Student: The starting design is an 84-residue minibinder against the ribosomal protein S18 acetylase RimI from Halobacteria.

The target sequence is MAVREATTDDVDAIREVARRSWEQDYPDVLSRESIREGVGEWYSPELVRDSIVWSQALLLVADRDDEVVGFAHAIWEPDDESAHGEGGEGHLLRVYVDPAHRGEGIGGQLLETTVDRLFDRGVDRVKSMVLEENDLGNKFYQSFGFERESTEEISIGDERYTECTYVVRPD

The binder sequence is QLNLKDFKLGERDPETNEMTLSDKDGEIIGKVLATPRGKVNNPKLLDELYEKFKDSGLTREQFRRKVAYKAYAHQMRTPFGHSF

Computed backbone of the complex, before any changes:
């Protein structure tokens, strides 16, 4: 298995990983219609293609035997040399592993490679956000050296959630 | 000196993807949407805001990129981002 940057040939495979992940992990929250609309909105072919080519986006795929089995999607901003600001920042938006390939360390490899690539771009920190109730997600980031920096109440539809912000910095 | 963190983005409209932008006092000053290519759909607002930040040492283009990053990160928020 190799983690590599996505190319435009990967667009359909990335969208399929997202769709399968939503179907498996959120069946009590997402209807089939909502999943189709979400893939169309958040992972339209145009958005995925733009995220592959945009210089401030980083979209990596996990490739096993010429099959895309997971992806990570991040964005970043450089340190623009402001005299008083913090340096650049990376934001890890998503880590998805195809449900058929979980439990094999793929999520960890995607995370580590993405963080390393973001630090190579010169950012001073990488952040991600996880709902407090997402026990697996909280443990995942903690196990990779992220620390909880803050929490915030958010609303999604009629419901309120606590969102945790996790941050990792280079040693 | 004004800090970009003093401006807040509201909830994303699920139909338009636009978000309200408000100042530190909570006054809504406009709506924005960023594309992955770094464009924000409200160039007049960005020009007005830049005039308040030009003493920061940022160029107009650097400022626009910072706003685009902040807006894009906010509009891409979802509770369903982690599945592994």
């Amino acid at each position: 298995m190799a983690v590599r940057e996505a190319t435009t040939d990967d667009v359909d495979a990335i969208r399929e990983v997202a769709r399968r992940s939503w179907e498996q992990d959120y069946p009590d929250v997402l209807s089939r219609e909502s999943i189709r609309e979400g893939v169309g909105e958040w992972y339209s072919p145009e958005l995925v293609r733009d995220s592959i080519v945009w210089s401030q986006a980083l979209l990596l795929v996990a490739d096993r035997d010429d099959e895309v089995v997971g992806f990570a999607h991040a964005i970043w901003e450089p340190d623009d040399e402001s005299a008083h600001g913090e340096g650049g920042e990376g934001h890890l938006l998503r880590v998805y592993v195809d449900p058929a390939h979980r439990g094999e360390g793929i999520g960890g490899q995607l995370l580590e490679t993405t963080v390393d690539r973001l630090f190579d771009r010169g950012v001073d920190r990488v952040k991600s956000m996880v709902l407090e109730e997402n026990d697996l997600g909280n443990k995942f980031y903690q196990s990779f050296g992220f620390e909880r920096e803050s929490t915030e109440e958010i609303s999604i539809g009629d419901e309120r959630y606590t969102e945790c912000t996790y941050v990792v910095r280079p040693d | 000196q004004l800090n970009l963190k003093d401006f807040k983005l509201g909830e994303r409209d699920p139909e338009t993807n636009e978000m309200t932008l408000s100042d530190k006092d909570g006054e809504i000053i406009g709506k924005v949407l960023a594309t992955p290519r770094g464009k924000v759909n409200n160039p007049k607002l960005l020009d007005e805001l830049y005039e308040k930040f030009k003493d920061s040492g940022l160029t107009r283009e650097q400022f626009r990129r910072k706003v685009a990053y902040k807006a894009y990160a906010h509009q891409m928020r979802t509770p369903f981002g982690h599945s592994f």

How does it sit on the target?

Tutor: Every structure here is predicted, and every effect comes from comparing computed interfaces, with nothing measured. The binder's second helix lays Y69, Y72 and M76 against a surface that includes target W54, I75, H91 and L93. The tail that follows runs along a target strand, with binder G81 and S83 making backbone hydrogen bonds to it. Binder R37, K66 and R77 form salt bridges with acidic target residues.

Student: Binder F7 and K39 are loop residues with no consistent target contact. Is F7S/K39L something I'd regret ordering, binding-wise?

Tutor: No, it is predicted to improve binding, and this design becomes the current lead. Neither new residue settles against the target, although binder P36 now rests on target W54. The loop may shift indirectly, but the contacts don't reveal which change is responsible.

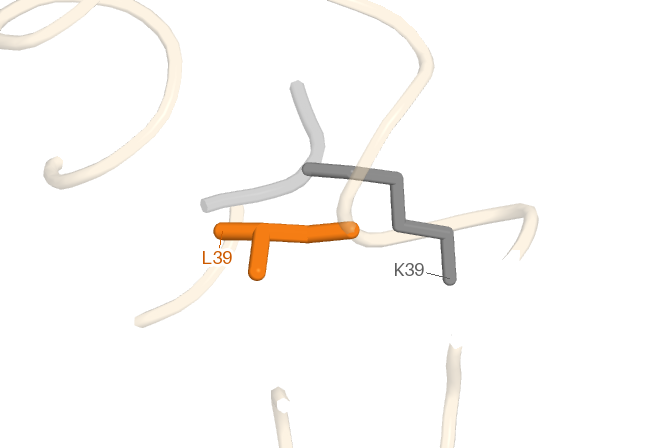
The binder's K39L change, with the old side chain gray and the new one orange; target residues, blue in the close-ups, are too distant to appear here. Dashes in these pictures mark polar contacts in a single prediction; only those that persist from model to model count as bonds in the text.

Student: Binder Y69, in the second helix, lies against target I75, W76, E77, E89 and H91 and hydrogen-bonds to E89. Tell me if Y69F compromises binding.

Tutor: Yes, predicted binding is badly compromised, so the current lead stays. Phenylalanine keeps the same neighbours but has no hydroxyl for target E89, and binder T78 loses contact with target W42. Either loss may contribute in this design.

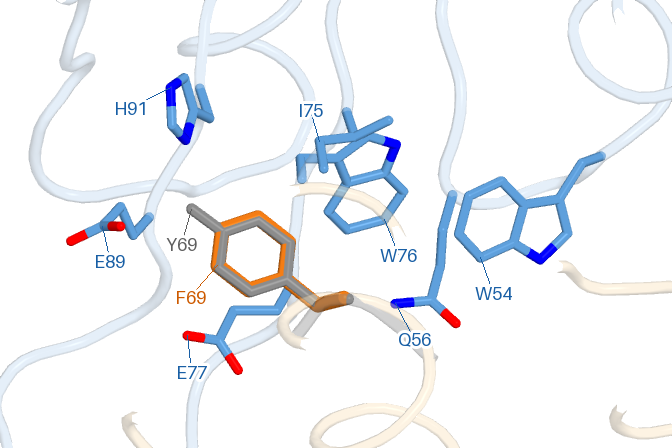
Binder Y69F among target I75, W76, E77, E89 and H91.

Student: On the helix, binder R65 touches target Q56 and P78, while G81 in the tail pairs backbones with target V95. Is R65H/G81Y predicted to be the better binder here?

Tutor: No, it is predicted worse and is dropped. Histidine preserves the arginine's contacts. Tyrosine reaches target M129 and hydrogen-bonds to E163, but the backbone pairing with V95 disappears. A bulky side chain may keep the tail from lying close to the strand, though the two changes aren't separated.

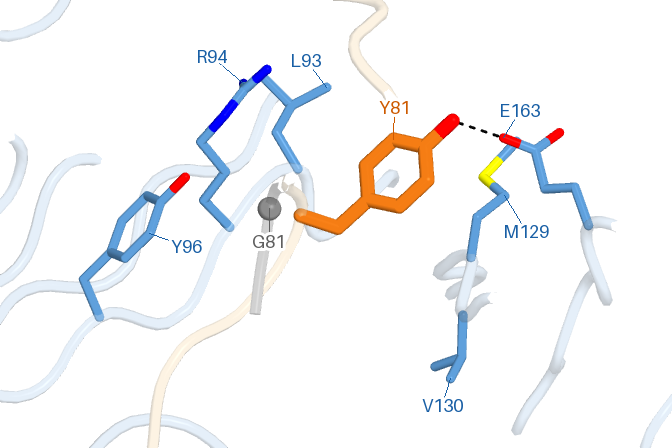
Binder G81Y near target R94, Y96, M129 and E163.

Student: Binder A73, on the helix, only grazes target I75 and H91. Explain what A73L does to binding.

Tutor: It enhances predicted binding and joins the current lead. Leucine fits against both target residues, probably filling space that alanine's methyl group leaves open and burying more nonpolar surface. Binder R77 also gains contact with target M129, and binder T78 with target R94.

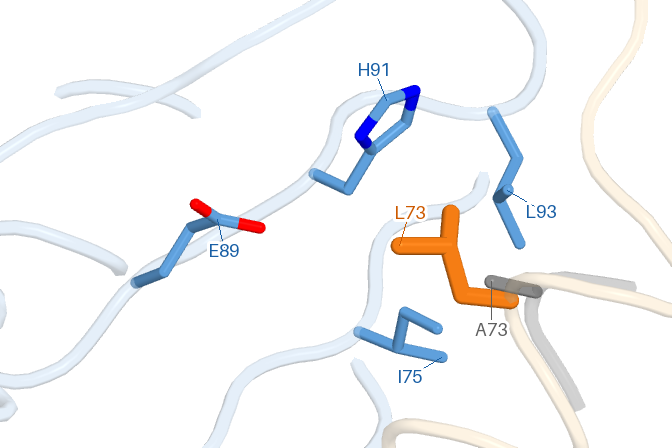
Binder A73L beside target I75, E89, H91 and L93.

Student: Binder T35 sits in a loop without any lasting target contact. State whether T35P is favourable or unfavourable for binding.

Tutor: Favourable in the prediction, so it is carried forward. The proline itself just brushes target L47, but neighbouring binder P36 moves from target W54 onto E46, L47 and D50 of a target helix. Proline restricts the backbone, so it plausibly helps by positioning its neighbour.

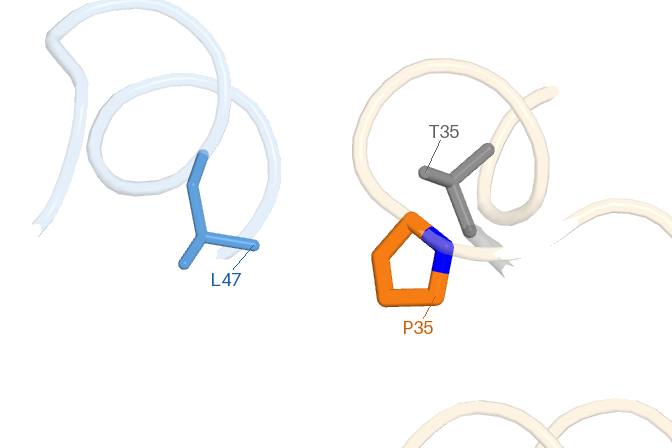
Binder T35P next to target L47.

Student: Binder L58, in a loop, makes only glancing contact with target D80. Would I regret ordering L58N?

Tutor: Not really; predicted binding is about unchanged, and the current lead keeps leucine. Asparagine hydrogen-bonds to the backbone of target E81, and binder R37 gains a salt bridge with target E46. Such polar contacts may gain little because they replace interactions with water.

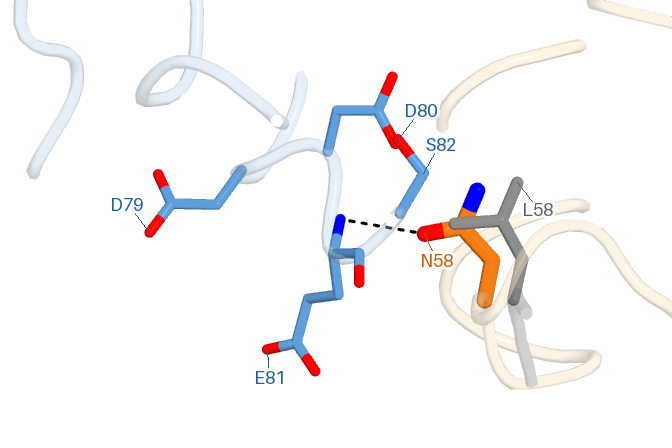
Binder L58N near target D79, D80, E81 and S82.

Student: Binder L39 has no regular target partner, while Y69 still lies on its patch around target I75 and H91, bonded to E89. Tell me if L39V/Y69V compromises binding.

Tutor: Yes, modelled binding suffers greatly, and neither change is kept. Binder V39 meets target W54. Binder V69 touches target W54, Q56 and E77, giving up I75, W76, E89 and H91. A short, branched valine probably cannot cover the ring's patch, and it suits helices less well, although L39V may share the blame.

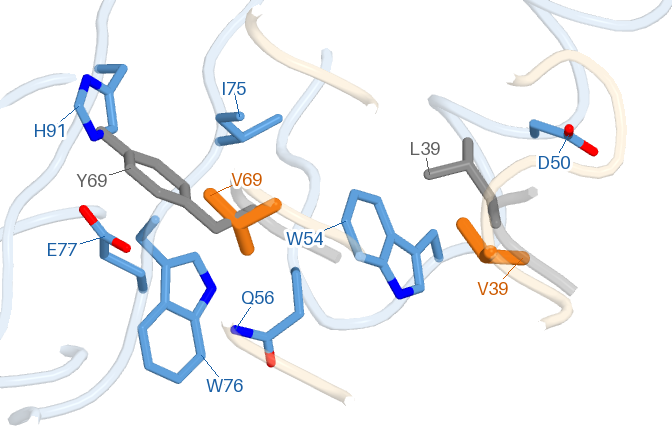
Binder L39V/Y69V with target W54, Q56, I75, E77 and H91.

Student: Binder Y72, on the helix, nestles among target L47, W54, H73, I75 and L93, with hydrogen bonds to S51 and H73. Is Y72F predicted to be the better binder?

Tutor: No, it is predicted comparable, so tyrosine stays. Phenylalanine loses both hydrogen bonds but retains all the packing. That suggests the ring does most of the work in this largely hydrophobic site.

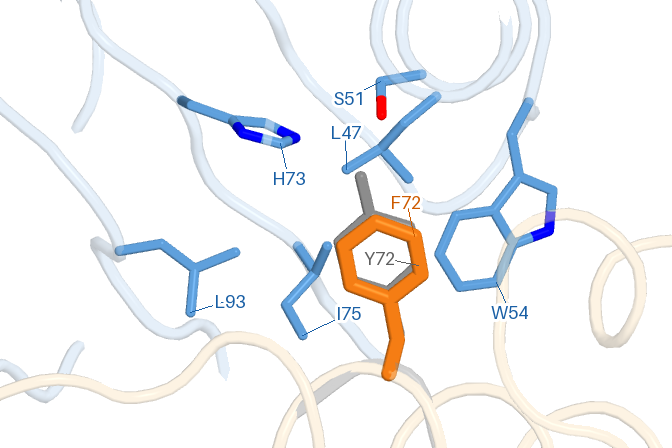
Binder Y72F among target L47, S51, W54, H73, I75 and L93.

Student: Returning to binder Y69, whose ring spans target I75, W76, E77, E89 and H91, explain what Y69M does to binding.

Tutor: It severely impairs predicted binding and is set aside. Methionine reaches most of the same patch but loses both packing and hydrogen bonding with target E89. A flexible hydrophobic chain seems a poor substitute for a broad, rigid ring here.

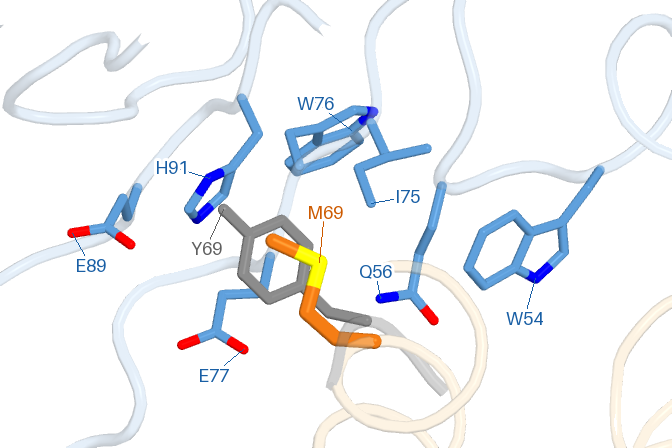
Binder Y69M with target I75, W76, E77, E89 and H91.

Student: Binder R65 leans on target Q56 and P78 and has a backbone hydrogen bond to Q56. State whether R65M is favourable or unfavourable.

Tutor: Neither; it looks neutral in the prediction, and the current lead stands. Methionine keeps those contacts and adds target W76, while binder P36 loses target E46. The position appears to use its backbone and the nonpolar length of its side chain, with little need for charge.

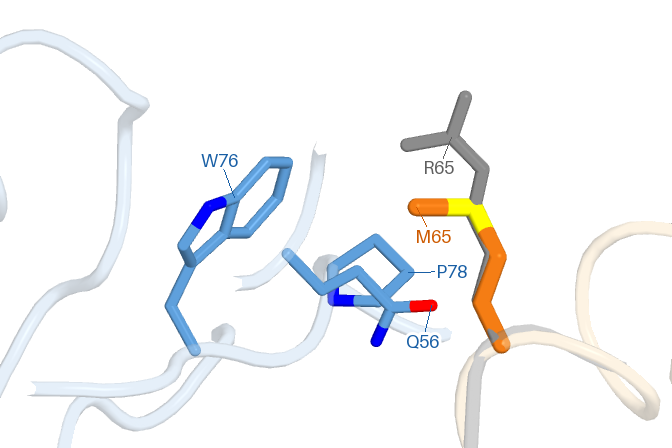
Binder R65M beside target Q56, W76 and P78.

Student: In the current lead, binder Y69 has the same target neighbours as before and still bonds to target E89. Is Y69F something I'd regret ordering on this background?

Tutor: Not really; this time computed binding is about unchanged, though tyrosine is retained. Phenylalanine again keeps the packing and loses the hydrogen bond, so that bond is not always essential. A73L and T35P, added since the earlier comparison, may make the interface more forgiving, but the contacts don't settle why the outcomes differ so much.

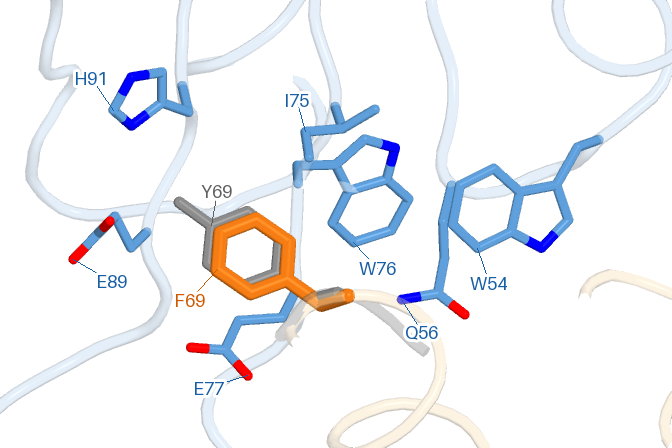
Binder Y69F surrounded by target W54, I75, W76, E77, E89 and H91.

Student: Binder Y72 occupies the site lined by target L47, W54, H73, I75 and L93, while binder Q75, on the same helix, has no stable contact. Tell me if Y72L/Q75I compromises binding.

Tutor: Yes, predicted binding falls sharply, and the pair is discarded. Leucine holds only target W54 and I75, and isoleucine merely skims target W42. The binder's tail also loses contacts with target V130 and R102. Since phenylalanine is tolerated at 72, losing the ring is a likely cause, though Q75I isn't cleared.

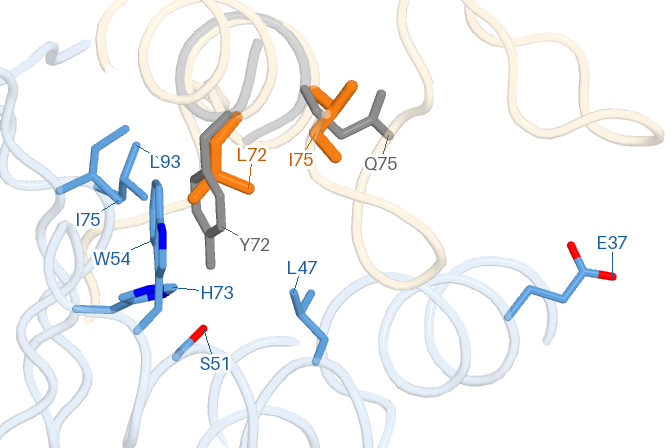
Binder Y72L/Q75I with target L47, S51, W54, H73, I75 and L93.

Student: Binder P36 rests on target E46, L47 and D50, and binder F80, in the tail, on target Y26, V29, L131 and I156. Is P36S/F80L predicted to be the better binder?

Tutor: No, it is predicted worse, so the current lead remains. Serine has no persistent contact, whereas leucine keeps the phenylalanine's partners and adds target L30. The salt bridge from binder K5 to target E86 also goes. The lost proline packing looks the likelier cause, but this pair alone can't establish that.

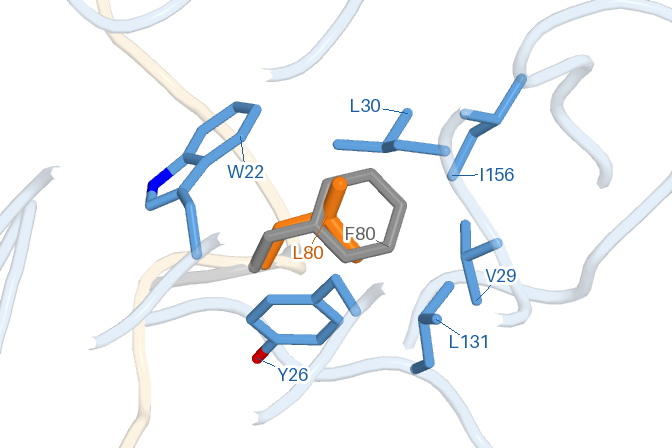
Binder F80L among target W22, Y26, V29, L30, L131 and I156.

Student: Binder R12 is a loop residue with no sustained hold on the target. Explain what R12K does to binding.

Tutor: It leaves predicted binding essentially unchanged and isn't adopted. Lysine finds no partner either, although binder L58 settles against target D80. That fits a swap that preserves charge outside the main interface.

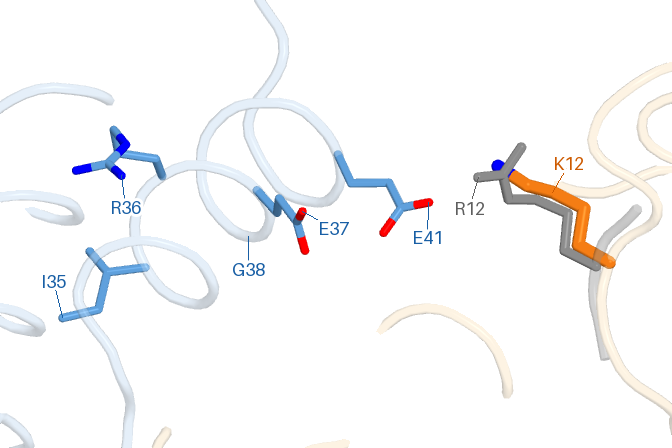
Binder R12K with target I35, R36, E37, G38 and E41.

Student: Take binder F80 alone, in its site between target Y26, V29, L131 and I156. Is F80L favourable or unfavourable?

Tutor: Neither; it is predicted neutral, and phenylalanine stays. Leucine covers those residues plus target L30 and keeps the backbone hydrogen bond to target Y96. This site seems to accept hydrophobic bulk without a ring, which points to P36S as the cost in the earlier pair.

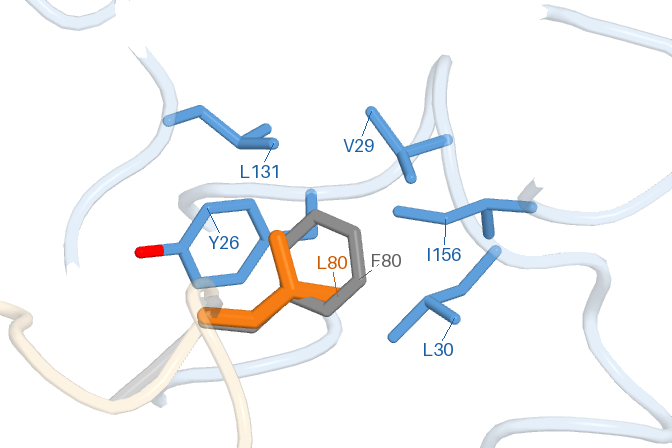
Binder F80L beside target Y26, V29, L30, L131 and I156.

Student: Binder F84 ends the chain against target V97, L136 and F140. Would I regret ordering F84E?

Tutor: Not really; expected binding is much the same, and the current lead is kept. Glutamate only lightly meets those residues and target R102 and G103. Binder S83 loses its hydrogen bond to target D25 and gains one to the backbone of target V97. The terminal ring apparently contributes less than its greasy surroundings suggest.

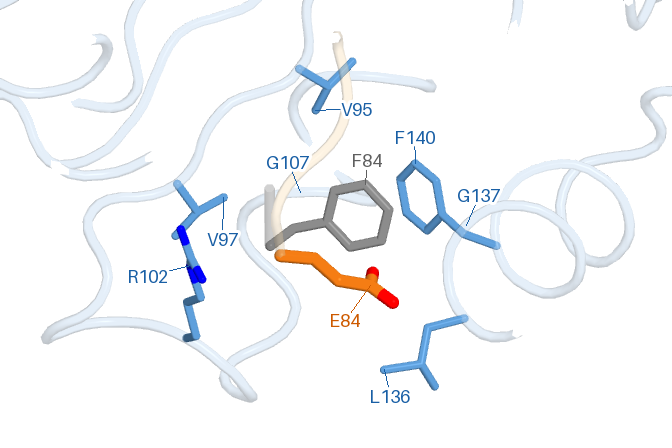
Binder F84E near target V97, R102, L136 and F140.

Student: Starting from that same contact with target V97, L136 and F140, tell me if binder F84R compromises binding.

Tutor: No, predicted binding is intact, though the change isn't carried forward. Arginine relocates to target D25 and Y26, hydrogen-bonding with D25, while binder S83 rearranges its hydrogen bonds. With either charge tolerated, the chain end is probably adaptable.

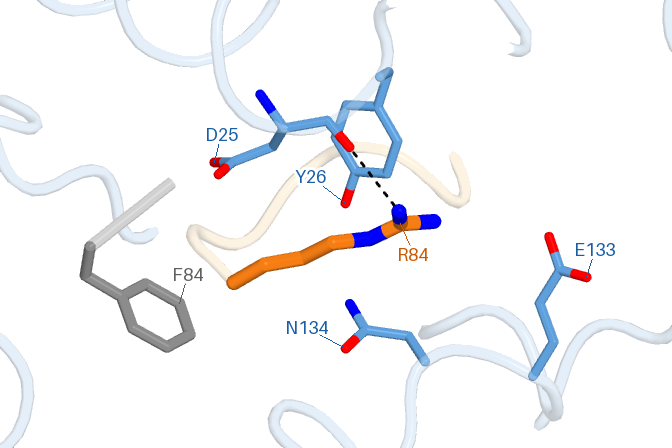
Binder F84R, with the old binder laid onto the new pose, near target D25, Y26, E133 and N134.

Student: Binder K5, in a loop, forms a salt bridge with target E86, and binder Y69 covers target I75, W76, E77, E89 and H91. Is K5Y/Y69N predicted to be the better binder?

Tutor: No, it is predicted far worse and is dropped. The binder can't be placed reliably, so there are no new contacts to interpret. Losing the ring at 69 would fit the methionine and valine designs, but removing the lysine's charge may also matter.

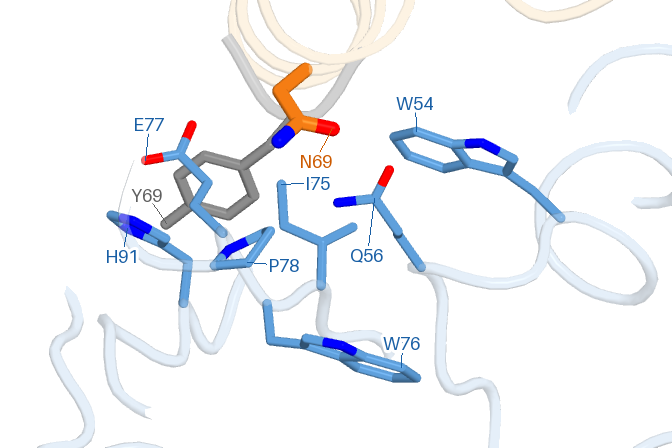
Binder Y69N with target W54, Q56, I75, W76, E77 and H91.

Student: Which design comes out best overall?

Tutor: The one carrying F7S/T35P/K39L/A73L, which has a confidently modelled interface and is predicted to bind far better than the start.

Its sequence is QLNLKDSKLGERDPETNEMTLSDKDGEIIGKVLAPPRGLVNNPKLLDELYEKFKDSGLTREQFRRKVAYKAYLHQMRTPFGHSF

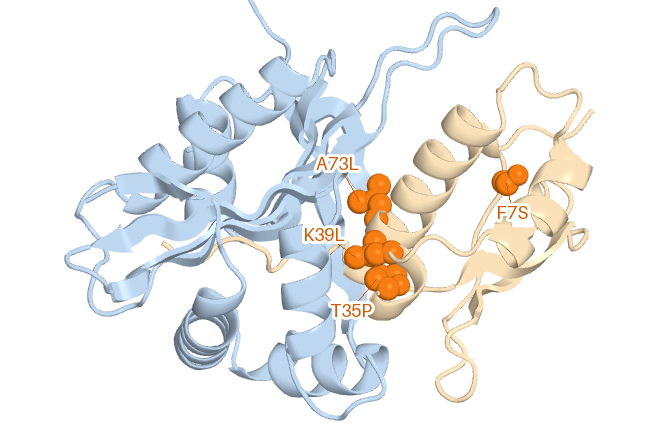
The whole final complex, with the target pale blue, the binder pale orange and side chains that differ from the start as orange spheres.

Student: What does this target want from a binder?

Tutor: The predictions favour a helix presenting aromatic rings at binder positions 69 and 72 and leucine at 73, clustered around target I75. Tyrosine is safest at 69, where phenylalanine is tolerated on only one of two backgrounds; either ring serves at 72. They also favour prolines at binder 35 and 36, with the second resting on the target helix around L47. Binder S7 and L39 help as a pair, for unclear reasons.

In the modelled tail, binder G81 and S83 pair with the target strand at V95 and V97, and position 80 takes phenylalanine or leucine. Binder K66 and R77 meet acidic target residues, though their importance is untested. Binder positions 12, 58, 65 and 84 tolerate the single changes tried. The predictions argue against removing the ring at 69 and, less certainly because the evidence comes from paired changes, against removing the ring at 72, replacing P36 or adding bulk at 81.